Researcher: The binder covers a mostly helical patch on a response regulator from Actinomycetes. It is a nanobody, numbered sequentially rather than by an antibody scheme.

The target is MTATPGRRLRIIIADDQASVRQGLELLLGALPDFDVVAAAADGRQAVDQVAEHHPDAILLDLHMPVMDGVEATRILTAEHPEVAIVVLTTYFDDASVLDALRGGARSYLTKDADRKDIAHALRAAADGLAVFDPRVHAALLSA

The starting binder is DVQLQASGGGSVQAGGSLRLSCVASQNISKFFLVGWYRQVPGSQRERVALIANDNIIYAGSVEGRFTISRDNAKNSIYLQMNNLKPEDSAVYYCRAFDSKSYWGQGTQVTVSS

In silico complex, binder last:
């Protein structure tokens, strides 16, 4: 008999807006089953932080400077296929959402999603499941 | 199917230079990511350098000393290694990736002090 102790889900938050990043760090870091192990302000930092910390999942903004979230998703999928990628975006941009899906992202939500829904998506993604914001889902179907 | 042939390894004194080459059997311009990785016995394979579209990423331990490049006309990927250190000794593997990985068979680099 071996039981894994209540292991926290190790996550990275990548978003170029400091207020969004800090807010999500506080919210998710306060939850008993989450461990925010690093944060990134652009896609290049996101790639570097995943390589350093080996998280279970990353919450990844699509539109960031230096390297955007679509490019970061493709690199992360190539180098760290075990890491669940949950994309958080401002827009119902069919092209960027579709590109991220093709690149290996598991779930997509808009930034106006309830913060509890973001936590749910991260938990589900770490278990190999996809969660979609209904508005993003509708946009994918109409494309 | 894509075949990658790596070459250019060898033995060199610390401070020396080597240039690795990797020739692909198909057009490398179609791959999202090309790169060089290295492995010492008993360790996991680690990234040395990659090119993904317009992004070039180096491992921190080699930045400023190594330069990755590609020549689409020759279907080749290169790694120029300058100011080599004993810690750089490893088998170096080239890689091409789009949705599936293709790896070269490796070329040994040995740096003596």
């Amino acid at each position: 008999m071996t039981a894994t102790p209540g292991r926290r889900l190790r996550i990275i938050i990548a978003d170029d807006q400091a207020s969004v990043r800090q807010g999500l760090e506080l919210l998710l870091g306060a939850l008993p089953d989450f461990d925010v192990v690093a944060a990134a302000a652009d896609g290049r930092q996101a790639v570097d932080q995943v390589a350093e910390h080996h998280p279970d999942a990353i919450l990844l903004d699509l539109h960031m400077p230096v390297m955007d979230g679509v490019e970061a998703t493709r690199i992360l999928t190539a180098e760290h296929p075990e890491v669940a990628i949950v994309v958080l975006t401002t827009y119902f941009d069919d092209a960027s959402v579709l590109d991220a899906l093709r690149g290996g992202a598991r779930s997509y939500l808009t930034k106006d999603a309830d913060r509890k829904d973001i936590a749910h998506a991260l938990r589900a993604a770490a278990d190999g499941l996809a969660v979609f914001d209904p508005r993003v889902h509708a946009a994918l179907l109409s494309a | 199917d894509v075949q990658l042939q790596a070459s250019g390894g060898g033995s060199v004194q610390a401070g020396g230079s080597l240039r690795l080459s990797c020739v692909a059997s198909q057009n490398i311009s179609k791959f999202f990511l090309v790169g060089w990785y290295r492995q010492v016995p008993g360790s996991q394979r680690e990234r040395v350098a990659l090119i993904a579209n317009d992004n070039i990423i180096y491992a921190g331990s080699v930045e400023g000393r190594f330069t990755i490049s590609r020549d689409n006309a020759k279907n080749s990927i290169y790694l120029q290694m300058n100011n080599l250190k004993p810690e750089d000794s490893a088998v170096y593997y080239c890689r091409a990736f789009d949705s599936k990985s293709y790896w070269g068979q490796g070329t040994q680099v040995t740096v003596s002090s």

What does that surface offer?

Modeller: It mixes charged target residues, Arg44, Glu71, Arg74 and Glu79, with nonpolar Ile75, Ala78 and a loop's Met67. Every structure and binding effect here is computed, not measured. Each candidate is compared with the parent, the best design so far.

Researcher: What does Phe32Ile do in the binder's CDR1?

Modeller: It is predicted to weaken binding sharply. Phe32 rests against target Arg74 and Ile75, while the isoleucine candidate has no reliable placement. A branched side chain probably cannot replace the ring's broad face.

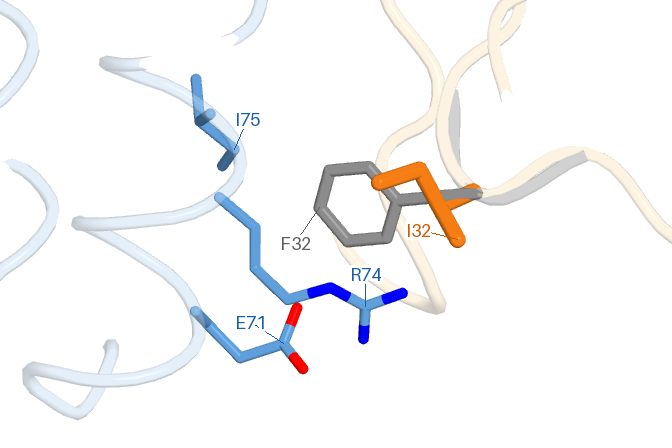
Phe32Ile, overlaid on the parent's pose near Glu71, Arg74 and Ile75, with the old side chain gray, the new orange and target residues blue. The close-ups each come from a single predicted structure, whose polar contacts are dashed; the text counts only contacts that most of the models share.

Researcher: And Asn55Asp, in CDR2?

Modeller: The predicted effect is strongly negative. Asn55 lies against target Met67; with aspartate, the binding position becomes uncertain. The shape hardly changes, so the likely trouble is a negative charge near target Glu71.

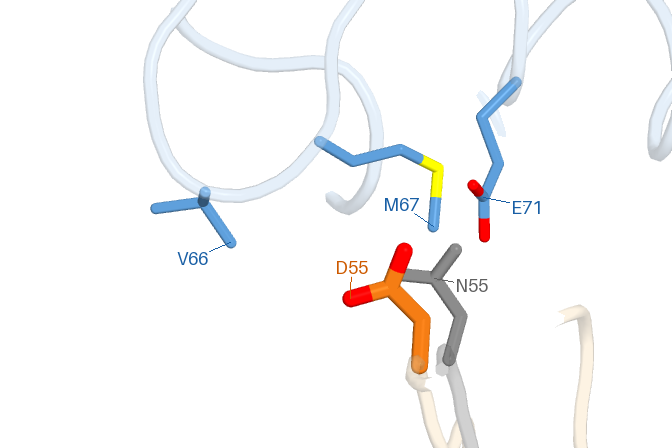
Asn55Asp beside target Val66, Met67 and Glu71.

Researcher: How about Val34Ile in CDR1, with Phe97Tyr and Ser99Asn in CDR3?

Modeller: Together they are computed to be favorable, and this candidate becomes the parent. Tyr97 keeps phenylalanine's contact with target Ala78, Asn99 grazes target Arg102 where serine had no lasting contact, and position 34 still has no steady partner. The binder's framework Tyr37 also gains packing against target Glu79. No single swap can take the credit.

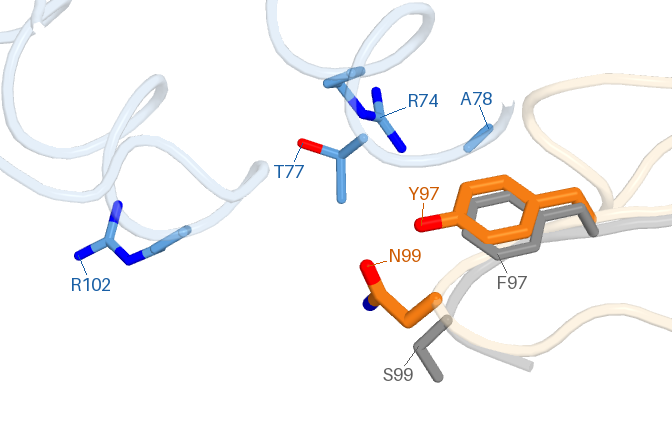
Phe97Tyr and Ser99Asn near target Ala78 and Arg102.

Researcher: What about Asn55Tyr, Tyr97Glu and Asn99Gly together?

Modeller: That candidate is much less likely to bind, by the model. In the parent, Asn55 touches target Met67 and hydrogen-bonds to Glu71, Tyr97 covers Ala78, and Asn99 brushes Arg102. With all three replaced, no convincing complex emerges, and the blame cannot be divided.

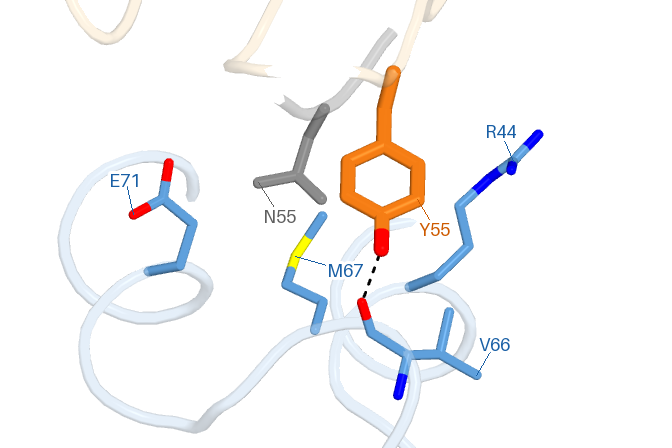
Asn55Tyr near target Arg44, Met67 and Glu71.

Researcher: Suppose we combine Asn53Gly in CDR2 with Arg95Glu and Tyr97Ser in CDR3?

Modeller: The combination is predicted to diminish binding greatly, leaving no dependable pose. It removes the side chain that hydrogen-bonds to target Glu71 from position 53, along with the arginine and ring that meet target Ala78. Glu95 may also repel target Glu79, though these effects cannot be separated.

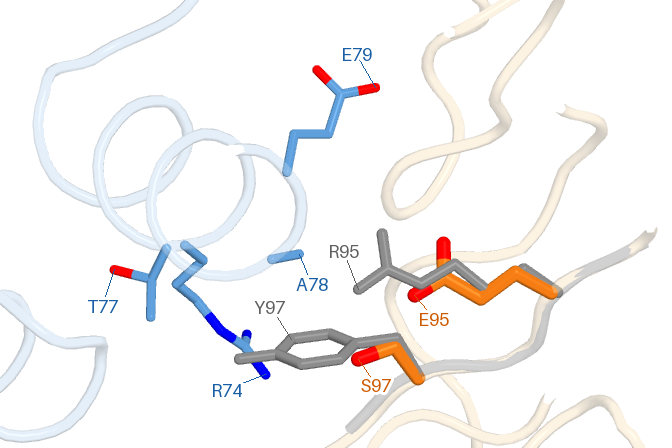
Tyr97Ser and Arg95Glu, overlaid on the parent's pose near target Ala78 and Glu79.

Researcher: And Arg95Leu alone?

Modeller: It is computed to be highly unfavorable. Arg95 both leans on target Ala78 and hydrogen-bonds to its backbone. Leucine's side chain cannot donate that bond, which may explain why the model finds no clear docking position.

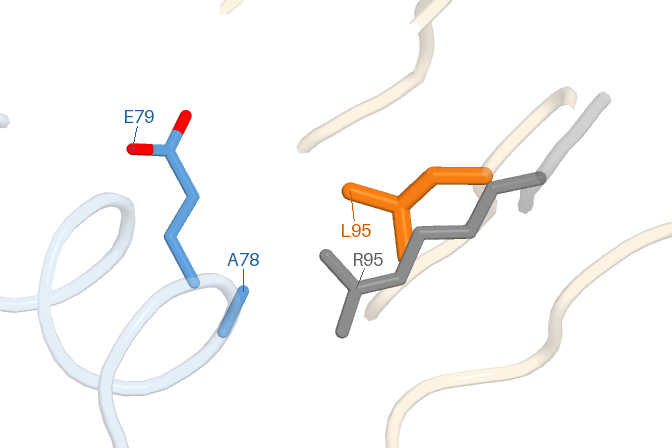
Arg95Leu beside target Ala78 and Glu79.

Researcher: What happens with Phe32Glu?

Modeller: Predicted binding weakens drastically. Glutamate could in principle pair with target Arg74, yet no trustworthy arrangement appears. Losing the ring over target Arg74 and Ile75, while adding an acid near Glu71, presumably costs too much.

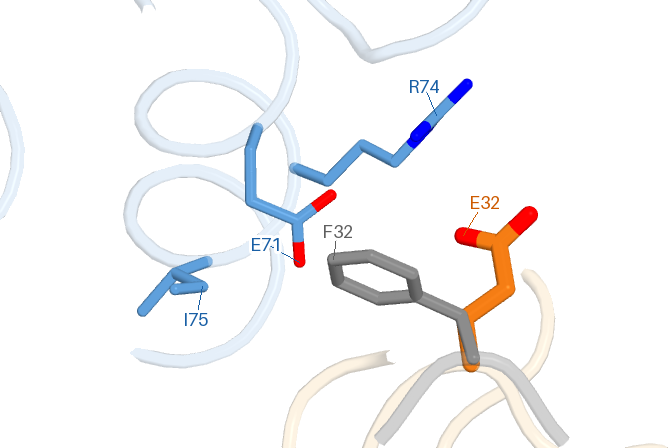
Phe32Glu beside target Glu71, Arg74 and Ile75.

Researcher: How does Lys100Asn fare in CDR3?

Modeller: The predicted effect is positive, so the swap joins the parent. It removes a positive charge, but neither side chain touches the target consistently, and the contacts do not explain the gain.

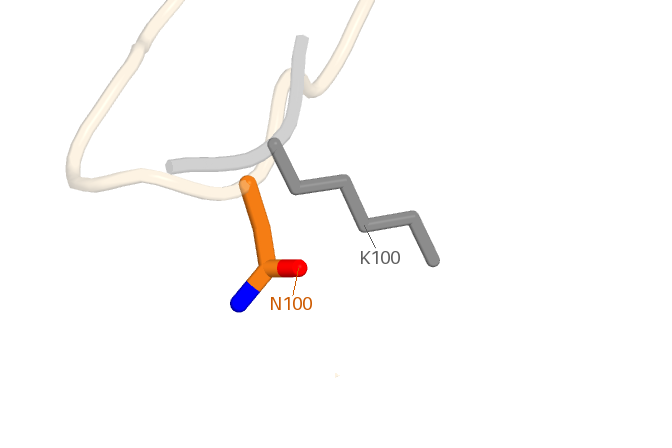
Lys100Asn, with no target residue close enough to be drawn.

Researcher: What does Tyr97Arg do?

Modeller: It makes the candidate far less likely to bind, by the model. Tyr97 sits on target Ala78, whereas arginine leaves the complex unresolved. A flexible, charged side chain seems a poor cover for that small methyl group.

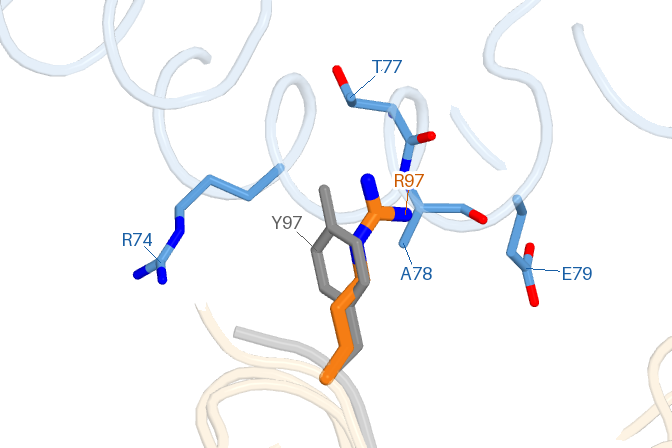
Tyr97Arg, overlaid on the parent's pose near target Arg74, Ala78 and Glu79.

Researcher: And Asn55His?

Modeller: This swap is predicted to boost binding and is carried forward. Histidine retains asparagine's contact with target Met67 and hydrogen bond to Glu71, and adds packing against Glu71. Its compact, polar ring plausibly serves both purposes. The gain comes even though binder Leu50 loses its packing on target Glu79.

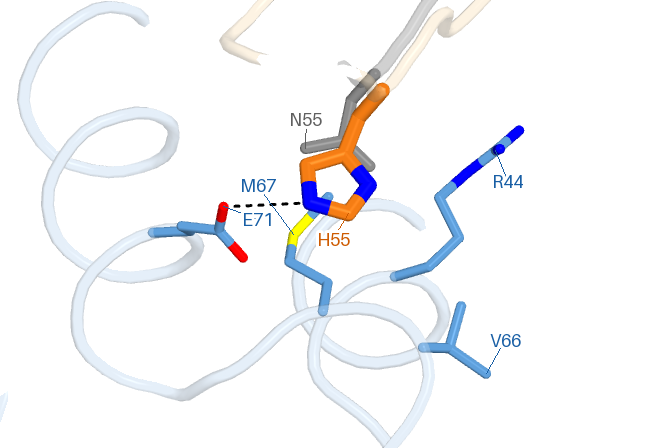
Asn55His beside target Met67 and Glu71.

Researcher: What of Leu33Thr in CDR1, Tyr58Thr in CDR2 and Tyr97Trp together?

Modeller: Their predicted effect is heavily negative, with no credible pose. In the parent, Leu33 only skims target Ile75 and Ala78, Tyr58 skims Arg44, and Tyr97 lies on Ala78. Tryptophan may be too bulky, but either threonine could also be responsible.

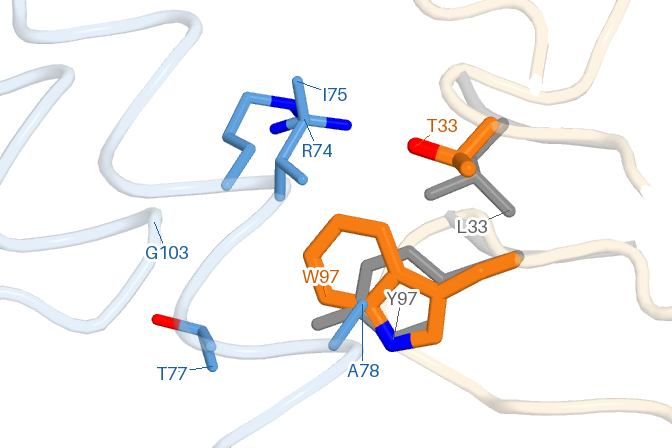
Tyr97Trp and Leu33Thr near target Arg74, Ile75 and Ala78.

Researcher: And Leu33Asp by itself?

Modeller: It is computed to be very unfavorable, and the binder cannot be placed with confidence. Although Leu33 touches target Ile75 and Ala78 only lightly, a charge may sit badly beside those nonpolar residues or disturb the binder's own loop.

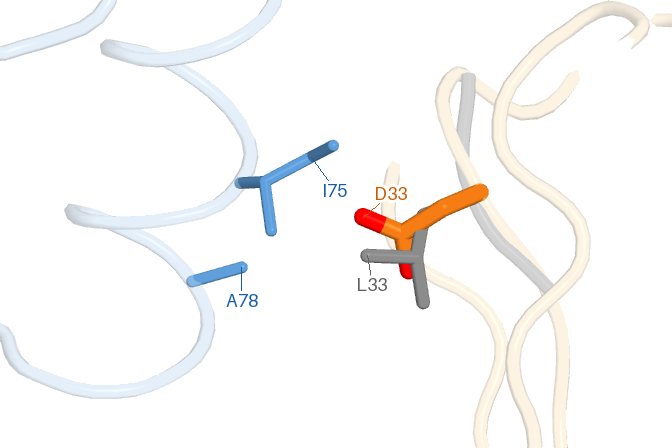
Leu33Asp, overlaid on the parent's pose near target Ile75 and Ala78.

Researcher: How does Phe32Leu compare with the parent?

Modeller: It is predicted to weaken binding substantially. Phe32 now spans target Glu71, Arg74 and Ile75, while leucine holds none of them steadily. Binder Leu33 gains packing on target Ala78, but His55 loses its hydrogen bond to Glu71. Being hydrophobic is apparently not enough here.

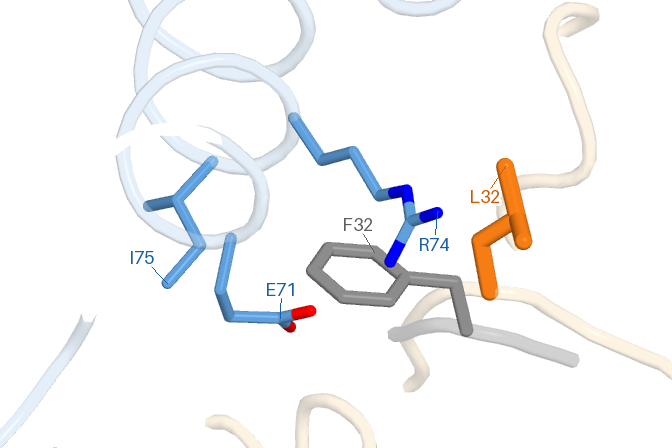
Phe32Leu beside target Glu71, Arg74 and Ile75.

Researcher: And Phe32Gln?

Modeller: That is predicted to diminish binding severely. Of the ring's three target partners, glutamine keeps only a faint touch on Arg74. Binder Asn53 and Ile57 gain packing on target Glu71 and Met67, respectively, but His55 again loses its hydrogen bond. The ring may help position CDR2 as well.

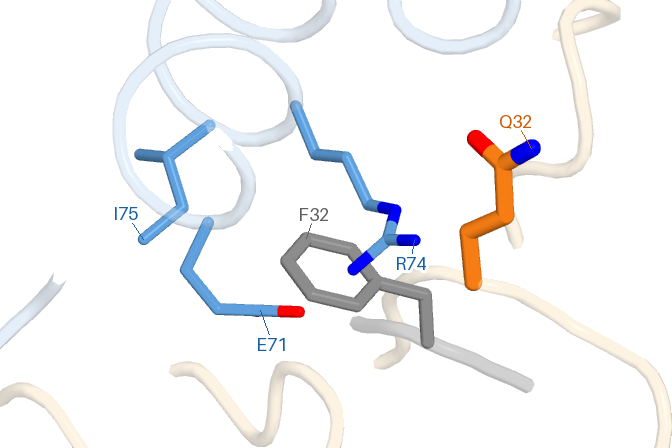
Phe32Gln beside target Glu71, Arg74 and Ile75.

Researcher: What about Leu33Arg?

Modeller: The model makes it much less likely to bind. Leucine's light contact with target Ile75 and Ala78 gives way to an uncertain complex. As with aspartate, charge seems unsuited to this spot.

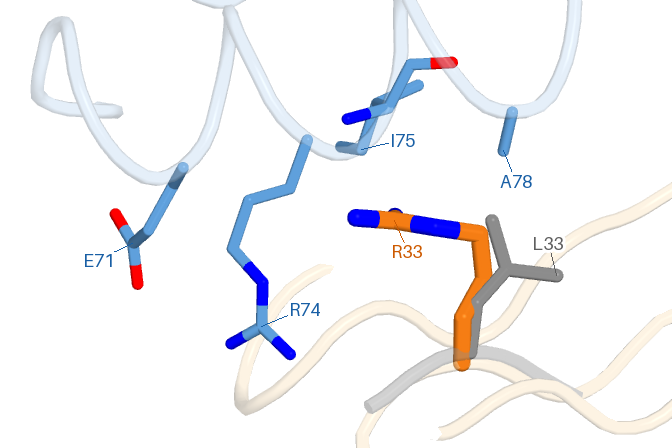
Leu33Arg, overlaid on the parent's pose near target Ile75 and Ala78.

Researcher: Which design comes out best overall?

Modeller: The one carrying Val34Ile, Asn55His, Phe97Tyr, Ser99Asn and Lys100Asn. It is predicted to bind far better than the start, with a confidently modelled interface.

Its sequence is DVQLQASGGGSVQAGGSLRLSCVASQNISKFFLIGWYRQVPGSQRERVALIANDHIIYAGSVEGRFTISRDNAKNSIYLQMNNLKPEDSAVYYCRAYDNNSYWGQGTQVTVSS

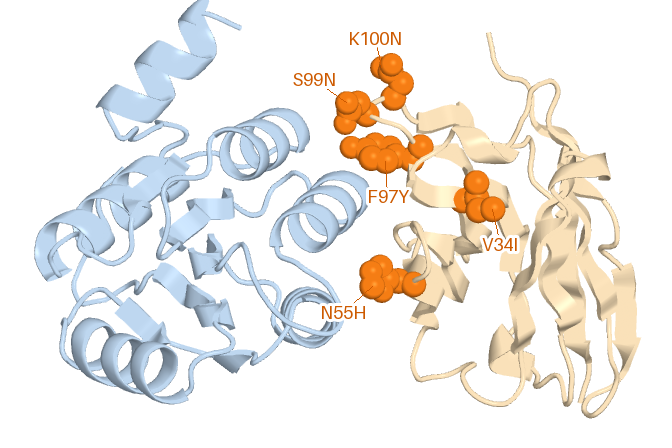
The final complex, with the target pale blue, the binder pale orange and side chains differing from the start as orange spheres.

Researcher: So what does this target want from a binder?

Modeller: The predictions favor phenylalanine at binder position 32, across target Glu71, Arg74 and Ile75. At target Ala78, they favor Arg95 for the backbone hydrogen bond and tyrosine or phenylalanine at 97 for packing. Target Glu71 takes hydrogen bonds from Asn53 and His55, with the histidine also covering Met67.

The binder's framework holds target Glu79 through a Tyr37 hydrogen bond and an Arg47 salt bridge, while Ala52 meets target Ile75 and Ile57 meets Arg44, though no swap tests those four positions. The predictions argue against losing the ring at 32, putting either charge at 33, and using aspartate at 55, leucine at 95 or arginine at 97.